Target, a bacterial NIF system FeS cluster assembly NifU N-terminal domain-containing protein: MSETELLVKEYSKNPLCNYEMQNPDVTRHEGNFICGDDVTVYLKIQEGKIAEFSYDGNPSTVSLAAASFLSEFLIGTSLDEVLSWNYETFVEKGFEVSPRRRRAAVIALLGVRNAIHAYRNDGIEEDFDDLID

Starting nanobody (VHH): QVQLQESGGGLVQAGGSLRLSCAASGSTLSNYSMGWYRQAPGKEREQVAGITVYGTTIYADSVKGRFTISRDNDTVYLQMNSLKPEDTAVYYCAARLIPRGPSDEYGTYWGQGTQVTVSS

The predicted pose of the binder on its target:
Amino acid sequence: MSETELLVKEYSKNPLCNYEMQNPDVTRHEGNFICGDDVTVYLKIQEGKIAEFSYDGNPSTVSLAAASFLSEFLIGTSLDEVLSWNYETFVEKGFEVSPRRRRAAVIALLGVRNAIHAYRNDGIEEDFDDLID
Amino acid sequence: QVQLQESGGGLVQAGGSLRLSCAASGSTLSNYSMGWYRQAPGKEREQVAGITVYGTTIYADSVKGRFTISRDNDTVYLQMNSLKPEDTAVYYCAARLIPRGPSDEYGTYWGQGTQVTVSS
């Protein structure tokens, strides 16, 4: 079993932060909808940083694992730093998937980034091409 | 409640090694992301190493290749090799709860710190 296959197994078997948040500051629904692979992300933001994060929805196994993995790094991170994260950020942390799975790997991150844009009301809306080269 | 106790700090010559330990009590660490932070006088506290709930490790660029974080049940370690005077700081262990459900509360618990002094 490859190191990435083990990470996907660990993070999807008992996922972190996989629930609906009761009083979020902002939410965002994102997905690869043709494939039925989607999540809703929930954020609370305090002092320009992510204070709370959760997600729910209909993720594939890779999307679930990636959202669960992302949850370990989000809390306490500034909004500007999160807006610099992309697929390569996951690779640098050891979460690398096949090219076909790259969209799945970033659905939750795309949701978080677009939730931040909505929270700031900055008029920016990103898609998968902005997170994957 | 999690209580954290660091040990293993001290005075060491440049190029030497130290191994810090952080013992946890009061709860299991299975839902905790763990880290080592340091603070030199007049500087902000910075993360030097982290280990996720499921074992992925993270390092600051300034310590990559020299420091290794590991965990064993309720103990977290920082092996520090090739120490430099710039590594002199108080080192803190931290545990961050990562929620699994809405009734879980976020929390970060800190140790008291252990001094590491690297002489030239």

The site on the target combines helix residues, including E10, Y11, F69, E72, F73 and K93, with loop residues N14 to C17, Y19 and I75. The binder's CDR2 lies mostly against the helices and its CDR3 mostly against the loops. Numbering is sequential along each chain and follows no antibody scheme. All structures and outcomes here are computed, and none is measured. Each variant is built from, and compared with, the best design so far, called the incumbent.

## Variant 1

Q: Binder Y54 touches target E10, Y11 and L16, R100 touches target L16, and both hydrogen-bond to the target's N14 backbone. Binder P102 rests on target Y19. What do Y54→I, R100→Y and P102→I do together?

A: The modelled interaction gets much weaker, and the binder cannot be placed reliably. Three contacting side chains change at once, so no single swap can be blamed.

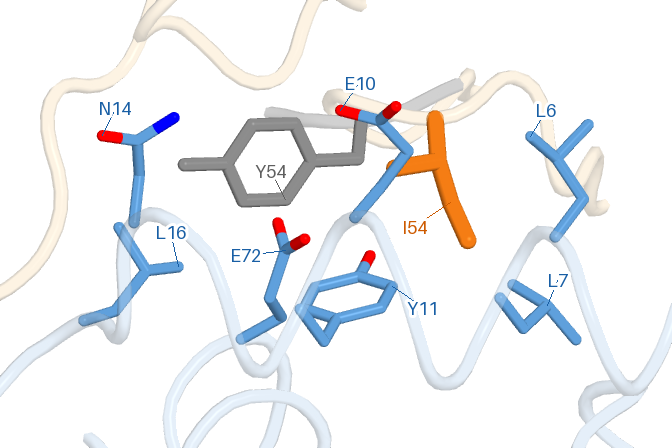
Y54→I, with the old side chain in gray, the new in orange, and target residues including E10, Y11, N14 and L16 in blue. Only one of the repeated predictions is pictured each time, with dashes for its possible hydrogen bonds; the text counts only contacts that most of the models share.

## Variant 2

Q: Binder I58 sits against target F73. What follows from I58→L?

A: Predicted affinity is about the same, and the incumbent stays. Leucine keeps the contact and also reaches target K93. The two similarly hydrophobic isomers appear to serve about equally well.

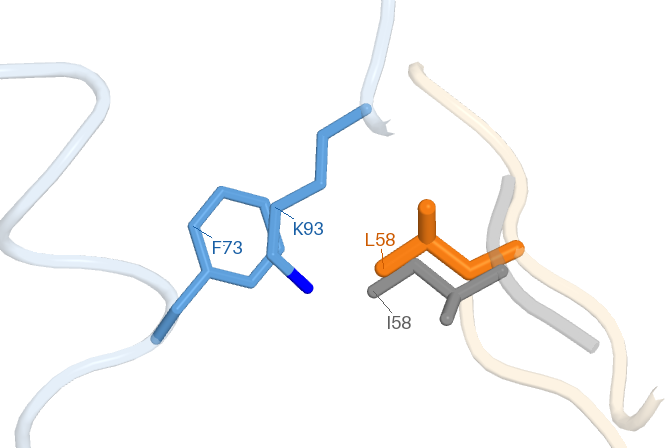
I58→L beside target F73 and K93.

## Variant 3

Q: Binder P99 lies against target Y19 and shares a backbone-to-backbone hydrogen bond with target C17. How does P99→N fare?

A: It is predicted to bind far worse, with no dependable bound arrangement. Proline's ring probably both shapes CDR3 for the backbone bond and offers the tyrosine a nonpolar surface.

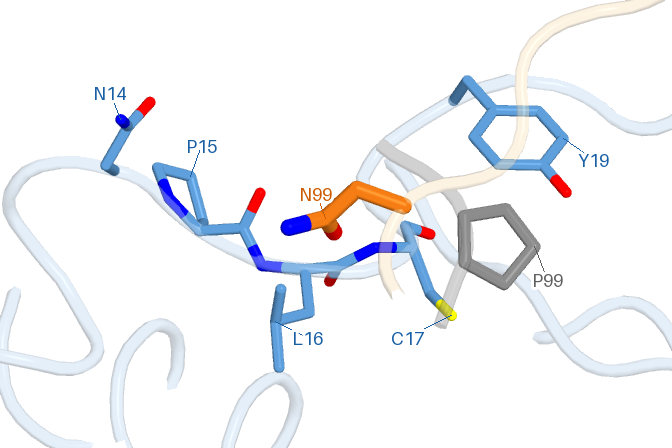
P99→N, overlaid on the incumbent's pose, near target L16, C17 and Y19.

## Variant 4

Q: What if that same proline, touching target C17 and Y19, takes the aromatic swap P99→W?

A: Predicted affinity again falls sharply, and the binder's placement is uncertain. Neither a small polar side chain nor a large aromatic one substitutes, which suggests that proline's particular geometry matters.

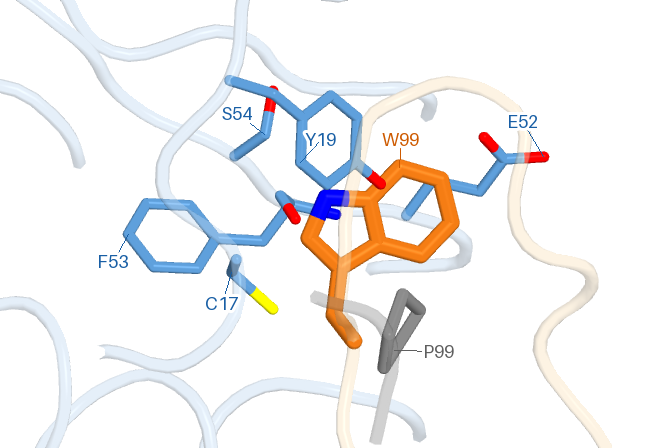
P99→W, overlaid on the incumbent's pose, near target C17, Y19 and F53.

## Variant 5

Q: Binder V53 touches target L16 and E72, and R100 meets target N14 and L16. Binder Y106 lies against target E52 and I75 and hydrogen-bonds to the target's F53 backbone. What comes of V53→M, R100→K and Y106→W?

A: This variant is expected to be a weaker binder. Methionine keeps a backbone bond to target E72 but stops packing against it, and lysine lacks the bond to target N14. Tryptophan bonds to target E52 instead of F53 and reaches A51. Binder Y54 also slips off target L16, while I98 and P99 gain contacts. The losses may outweigh the gains, but no swap is isolated.

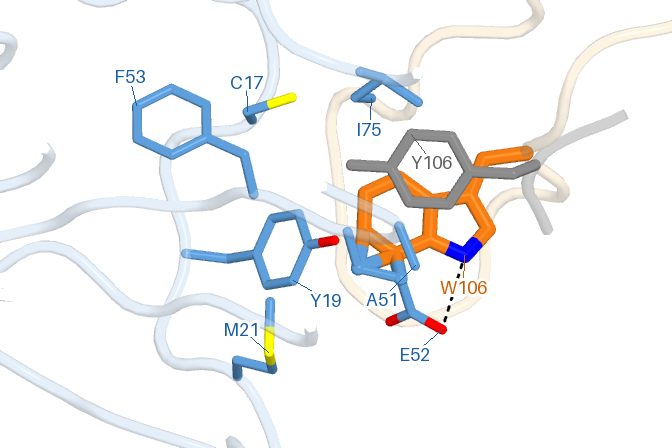
Y106→W among target A51, E52, F53 and I75.

## Variant 6

Q: Binder T56 only grazes target L7, Y11, F69 and K93, and G101 grazes target Y19. Binder R100 touches target L16 and bonds to the N14 backbone. What is the effect of T56→V, R100→S and G101→S?

A: The modelled interaction gets stronger, and all three swaps enter the new incumbent. Valine settles against target F69, the serines merely brush the target, and binder T52 gains a hydrogen bond to target E72. Replacing a hydroxyl with a methyl beside an aromatic ring plausibly helps, though the credit cannot be divided. The arginine's contacts appear dispensable here.

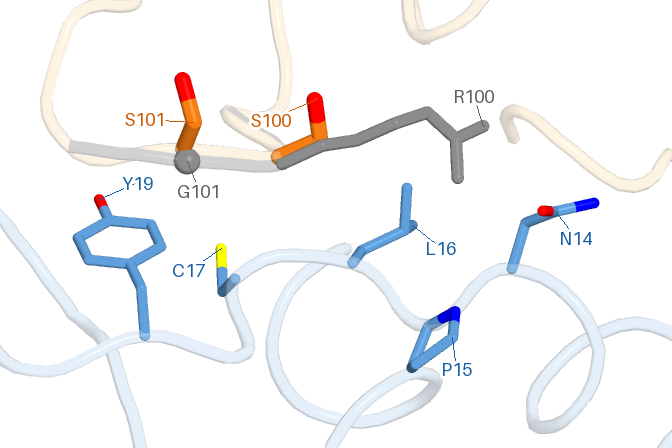
R100→S and G101→S near target N14, L16, C17 and Y19.

## Variant 7

Q: Binder L29, in CDR1, makes no lasting contact with the target. What does L29→I do?

A: The swap is computed to be unfavorable. Isoleucine makes no lasting contact either, so the interface does not explain the result. An effect on CDR1's shape is one possibility.

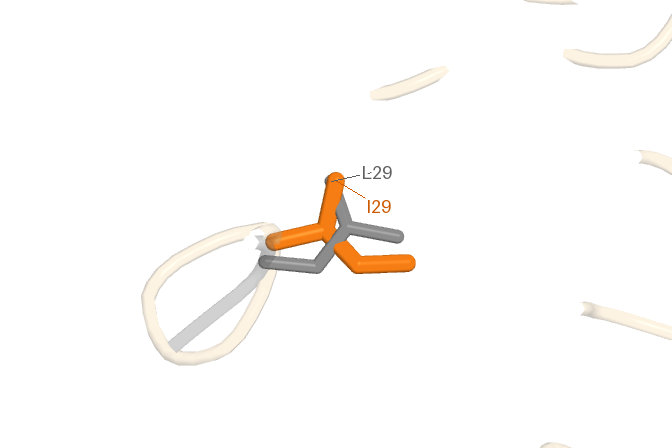
L29→I, with no target residue near enough to draw.

## Variant 8

Q: Besides their ring contacts, binder Y54 and Y106 hydrogen-bond to the target backbone at N14 and F53 respectively. Binder I58 touches target F73. How do Y54→F, I58→V and Y106→F fare?

A: Predicted affinity falls. Both phenylalanines preserve the ring packing but, lacking hydroxyls, lose the hydrogen bonds. The shorter valine hardly reaches target F73. Any of these losses could contribute.

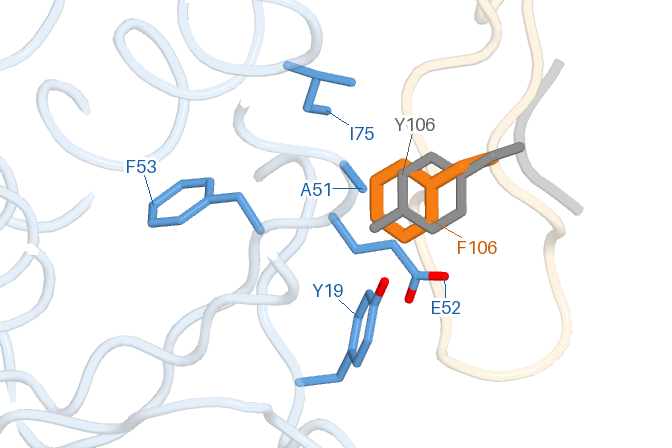
Y106→F near target E52, F53 and I75.

## Variant 9

Q: Binder I98 touches target L16, P102 touches target Y19, and Y106 meets target E52, F53 and I75. What happens with I98→H, P102→R and Y106→H?

A: The variant is predicted to bind far worse, and no trustworthy complex emerges. Making three packing residues more polar probably suits these largely nonpolar contacts poorly, though each swap's share is unknown.

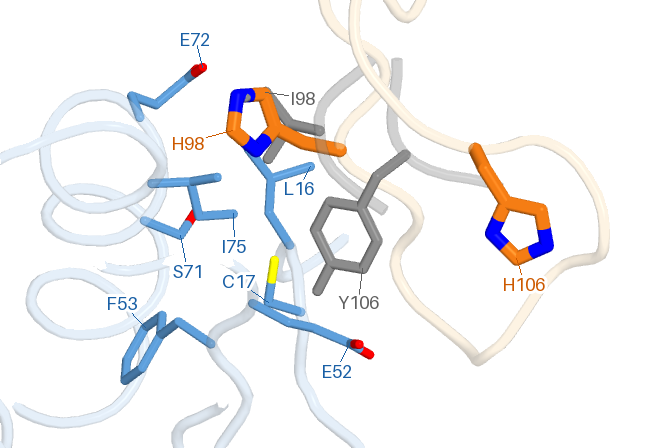
Y106→H and I98→H near target L16, E52, S71 and I75.

## Variant 10

Q: Binder V53 lies against target L16 and E72, and its backbone hydrogen-bonds to that glutamate. What does V53→T bring?

A: Predicted affinity rises, and the swap joins the incumbent. Threonine keeps the backbone bond and the contact with target L16, and adds a side-chain bond to target E72. Its valine-like shape with a hydroxyl seems to suit a spot between a leucine and a carboxylate. The gain comes even though binder T52 loses its bond to target E72, and binder Y106 lets go of target E52 and F53.

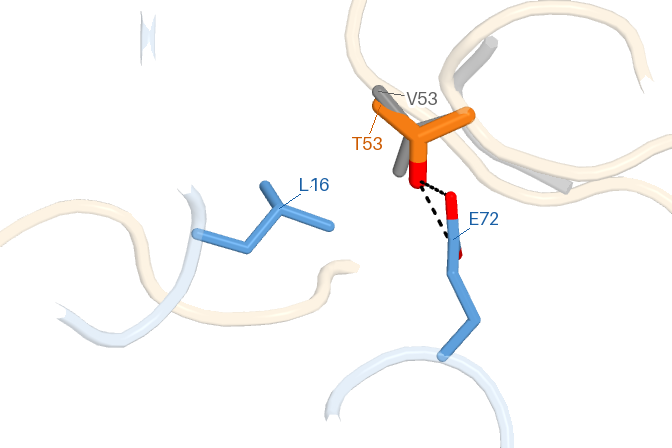
V53→T beside target L16 and E72.

## Variant 11

Q: Binder S101 only brushes target Y19. How does S101→P turn out?

A: The modelled interaction gets much weaker. Proline's own contact is just as faint, but binder P99 no longer rests on target Y19. An extra ring constraint may bend CDR3 away from its preferred shape.

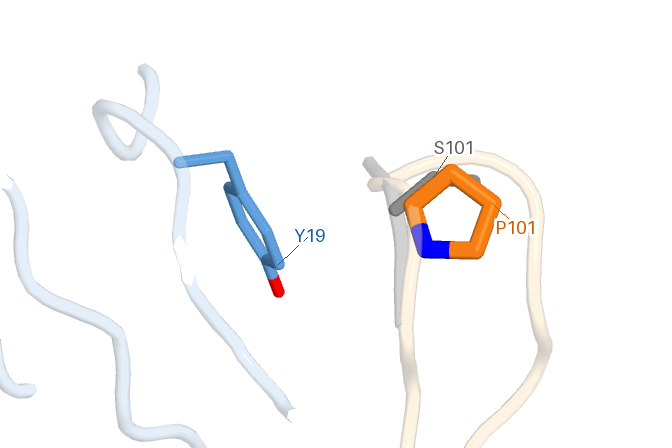
S101→P near target Y19.

## Variant 12

Q: Binder T52 hydrogen-bonds to target Y11 and touches target E72 and F73. What results from T52→V?

A: The swap is computed to be strongly unfavorable. Valine keeps the packing but loses the hydrogen bond, and binder V56 leaves target F69, although Y106 regains target E52 and F53. The likely trouble is that valine surrenders a bond without adding any contact of its own.

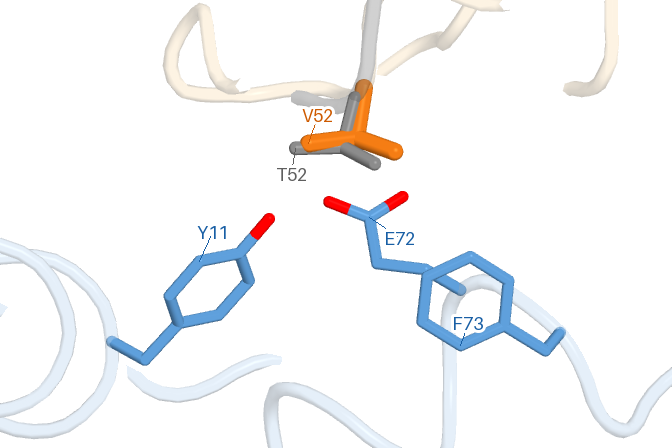
T52→V beside target Y11, E72 and F73.

## Variant 13

Q: Starting from the same threonine, bonded to target Y11 and touching E72 and F73, what does T52→F do?

A: It is predicted to bind about as well as the incumbent, which stays. The bond to target Y11 is again absent, but the ring reaches target F69, and binder S33 gains a bond to target E72. Binder T53 and Y54 lose target L16, and I58 loses target F73. The new contacts probably offset the losses in a way the smaller valine cannot.

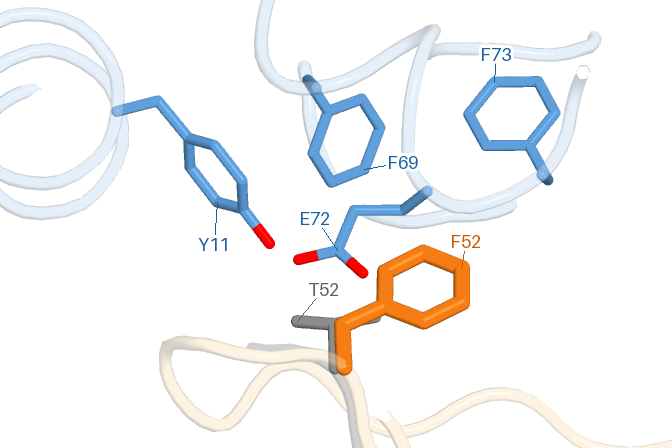
T52→F among target Y11, F69, E72 and F73.

## Variant 14

Q: Binder T53 bonds to target E72 and touches L16, V56 touches target L7 and F69, and P102 rests on target Y19. What follows from T53→G, V56→F and P102→A?

A: This is expected to be a much weaker binder. Glycine loses the bonds and the packing, phenylalanine lies against target L6, L7 and Y11 rather than F69, and alanine retains target Y19. CDR3 gains some contacts, but binder T52 and I58 leave target F73, and Y54 leaves target E10. A missing side chain and added bulk nearby may together unseat CDR2.

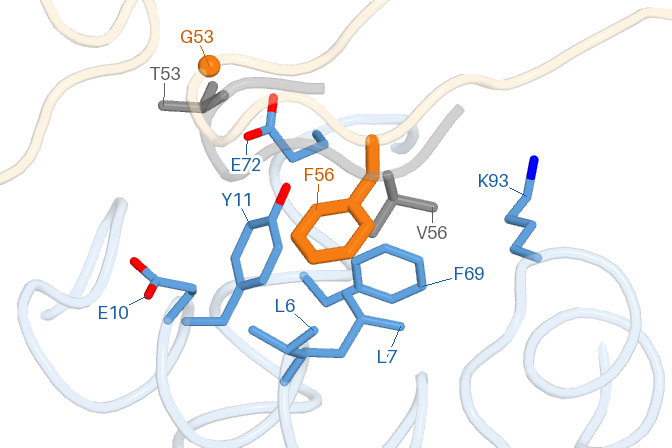
V56→F and T53→G near target L6, L7, Y11, F69 and E72.

## Variant 15

Q: Binder N31 in CDR1 and G107 in CDR3 have no persistent target contact, while I58 touches target F73. What do N31→R, I58→L and G107→A do?

A: The variant is predicted to bind better and becomes the incumbent. Leucine touches target F73 and K93, while arginine and alanine make no persistent contact. Since I58→L alone is neutral in the starting design, the contacts do not explain the gain. Loop shape, long-range charge effects or the changed background could play a part.

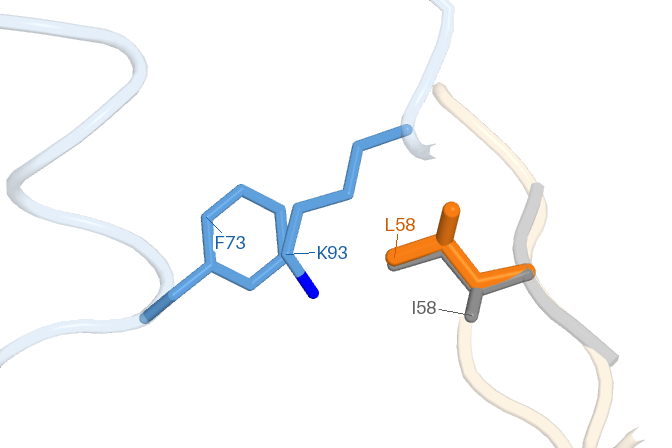
I58→L next to target F73 and K93.

## Variant 16

Q: Binder L97 and E105 lack stable target contacts, and Y106 now rests only on target I75. How do L97→F, E105→R and Y106→F fare?

A: Predicted affinity falls steeply, leaving no reliable picture of the complex. Added bulk, a reversed charge or the missing hydroxyl might disturb CDR3, but these cannot be separated.

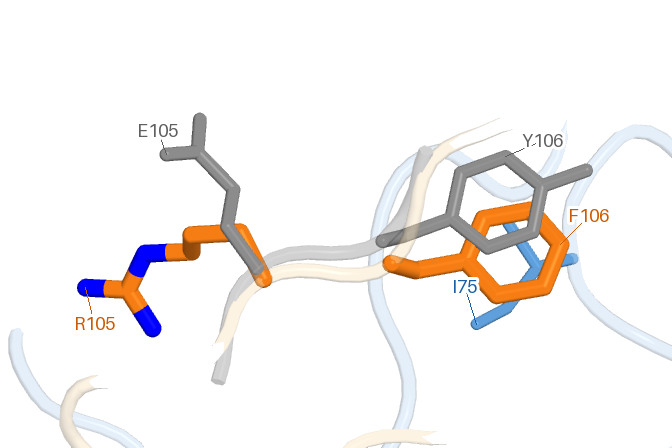
Y106→F and E105→R, overlaid on the incumbent's pose, with target I75.

## The best design and what the target favors

Variant 15 is the best overall and is predicted to bind far better than the start. It carries N31→R, V53→T, T56→V, I58→L, R100→S, G101→S and G107→A.

Final sequence: QVQLQESGGGLVQAGGSLRLSCAASGSTLSRYSMGWYRQAPGKEREQVAGITTYGVTLYADSVKGRFTISRDNDTVYLQMNSLKPEDTAVYYCAARLIPSSPSDEYATYWGQGTQVTVSS

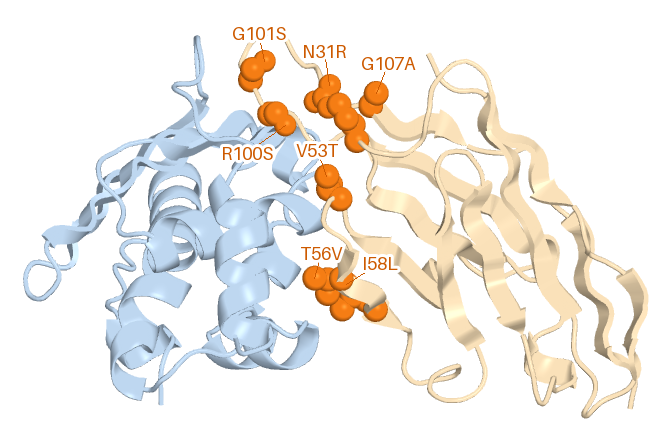
The final complex, with the target in pale blue, the binder in pale orange, and side chains that differ from the start as orange spheres.

In CDR2, the predictions favor well-placed hydroxyls amid nonpolar packing. Binder T52 bonds to target Y11, T53 to target E72, and Y54 to the target's N14 backbone, with single swaps supporting both threonines. Phenylalanine is tolerated at binder position 52, but valine is not. Modest aliphatic side chains, V56 and either leucine or isoleucine at 58, cover target F69 and F73.

In CDR3, the predictions favor keeping P99 against target C17 and Y19. Around it in the best design, binder I98 meets target L16 and S71, P102 meets target Y19, Y106 meets target I75, and R96 bonds to the target backbone at E72 and I75. Serines suffice at binder positions 100 and 101.

The predictions argue against proline at binder position 101 and, on the evidence of combined swaps only, against making CDR3's packing residues more polar or pairing glycine at 53 with bulk at 56. Even a conservative swap away from the contacts, such as L29→I, can lower predicted affinity.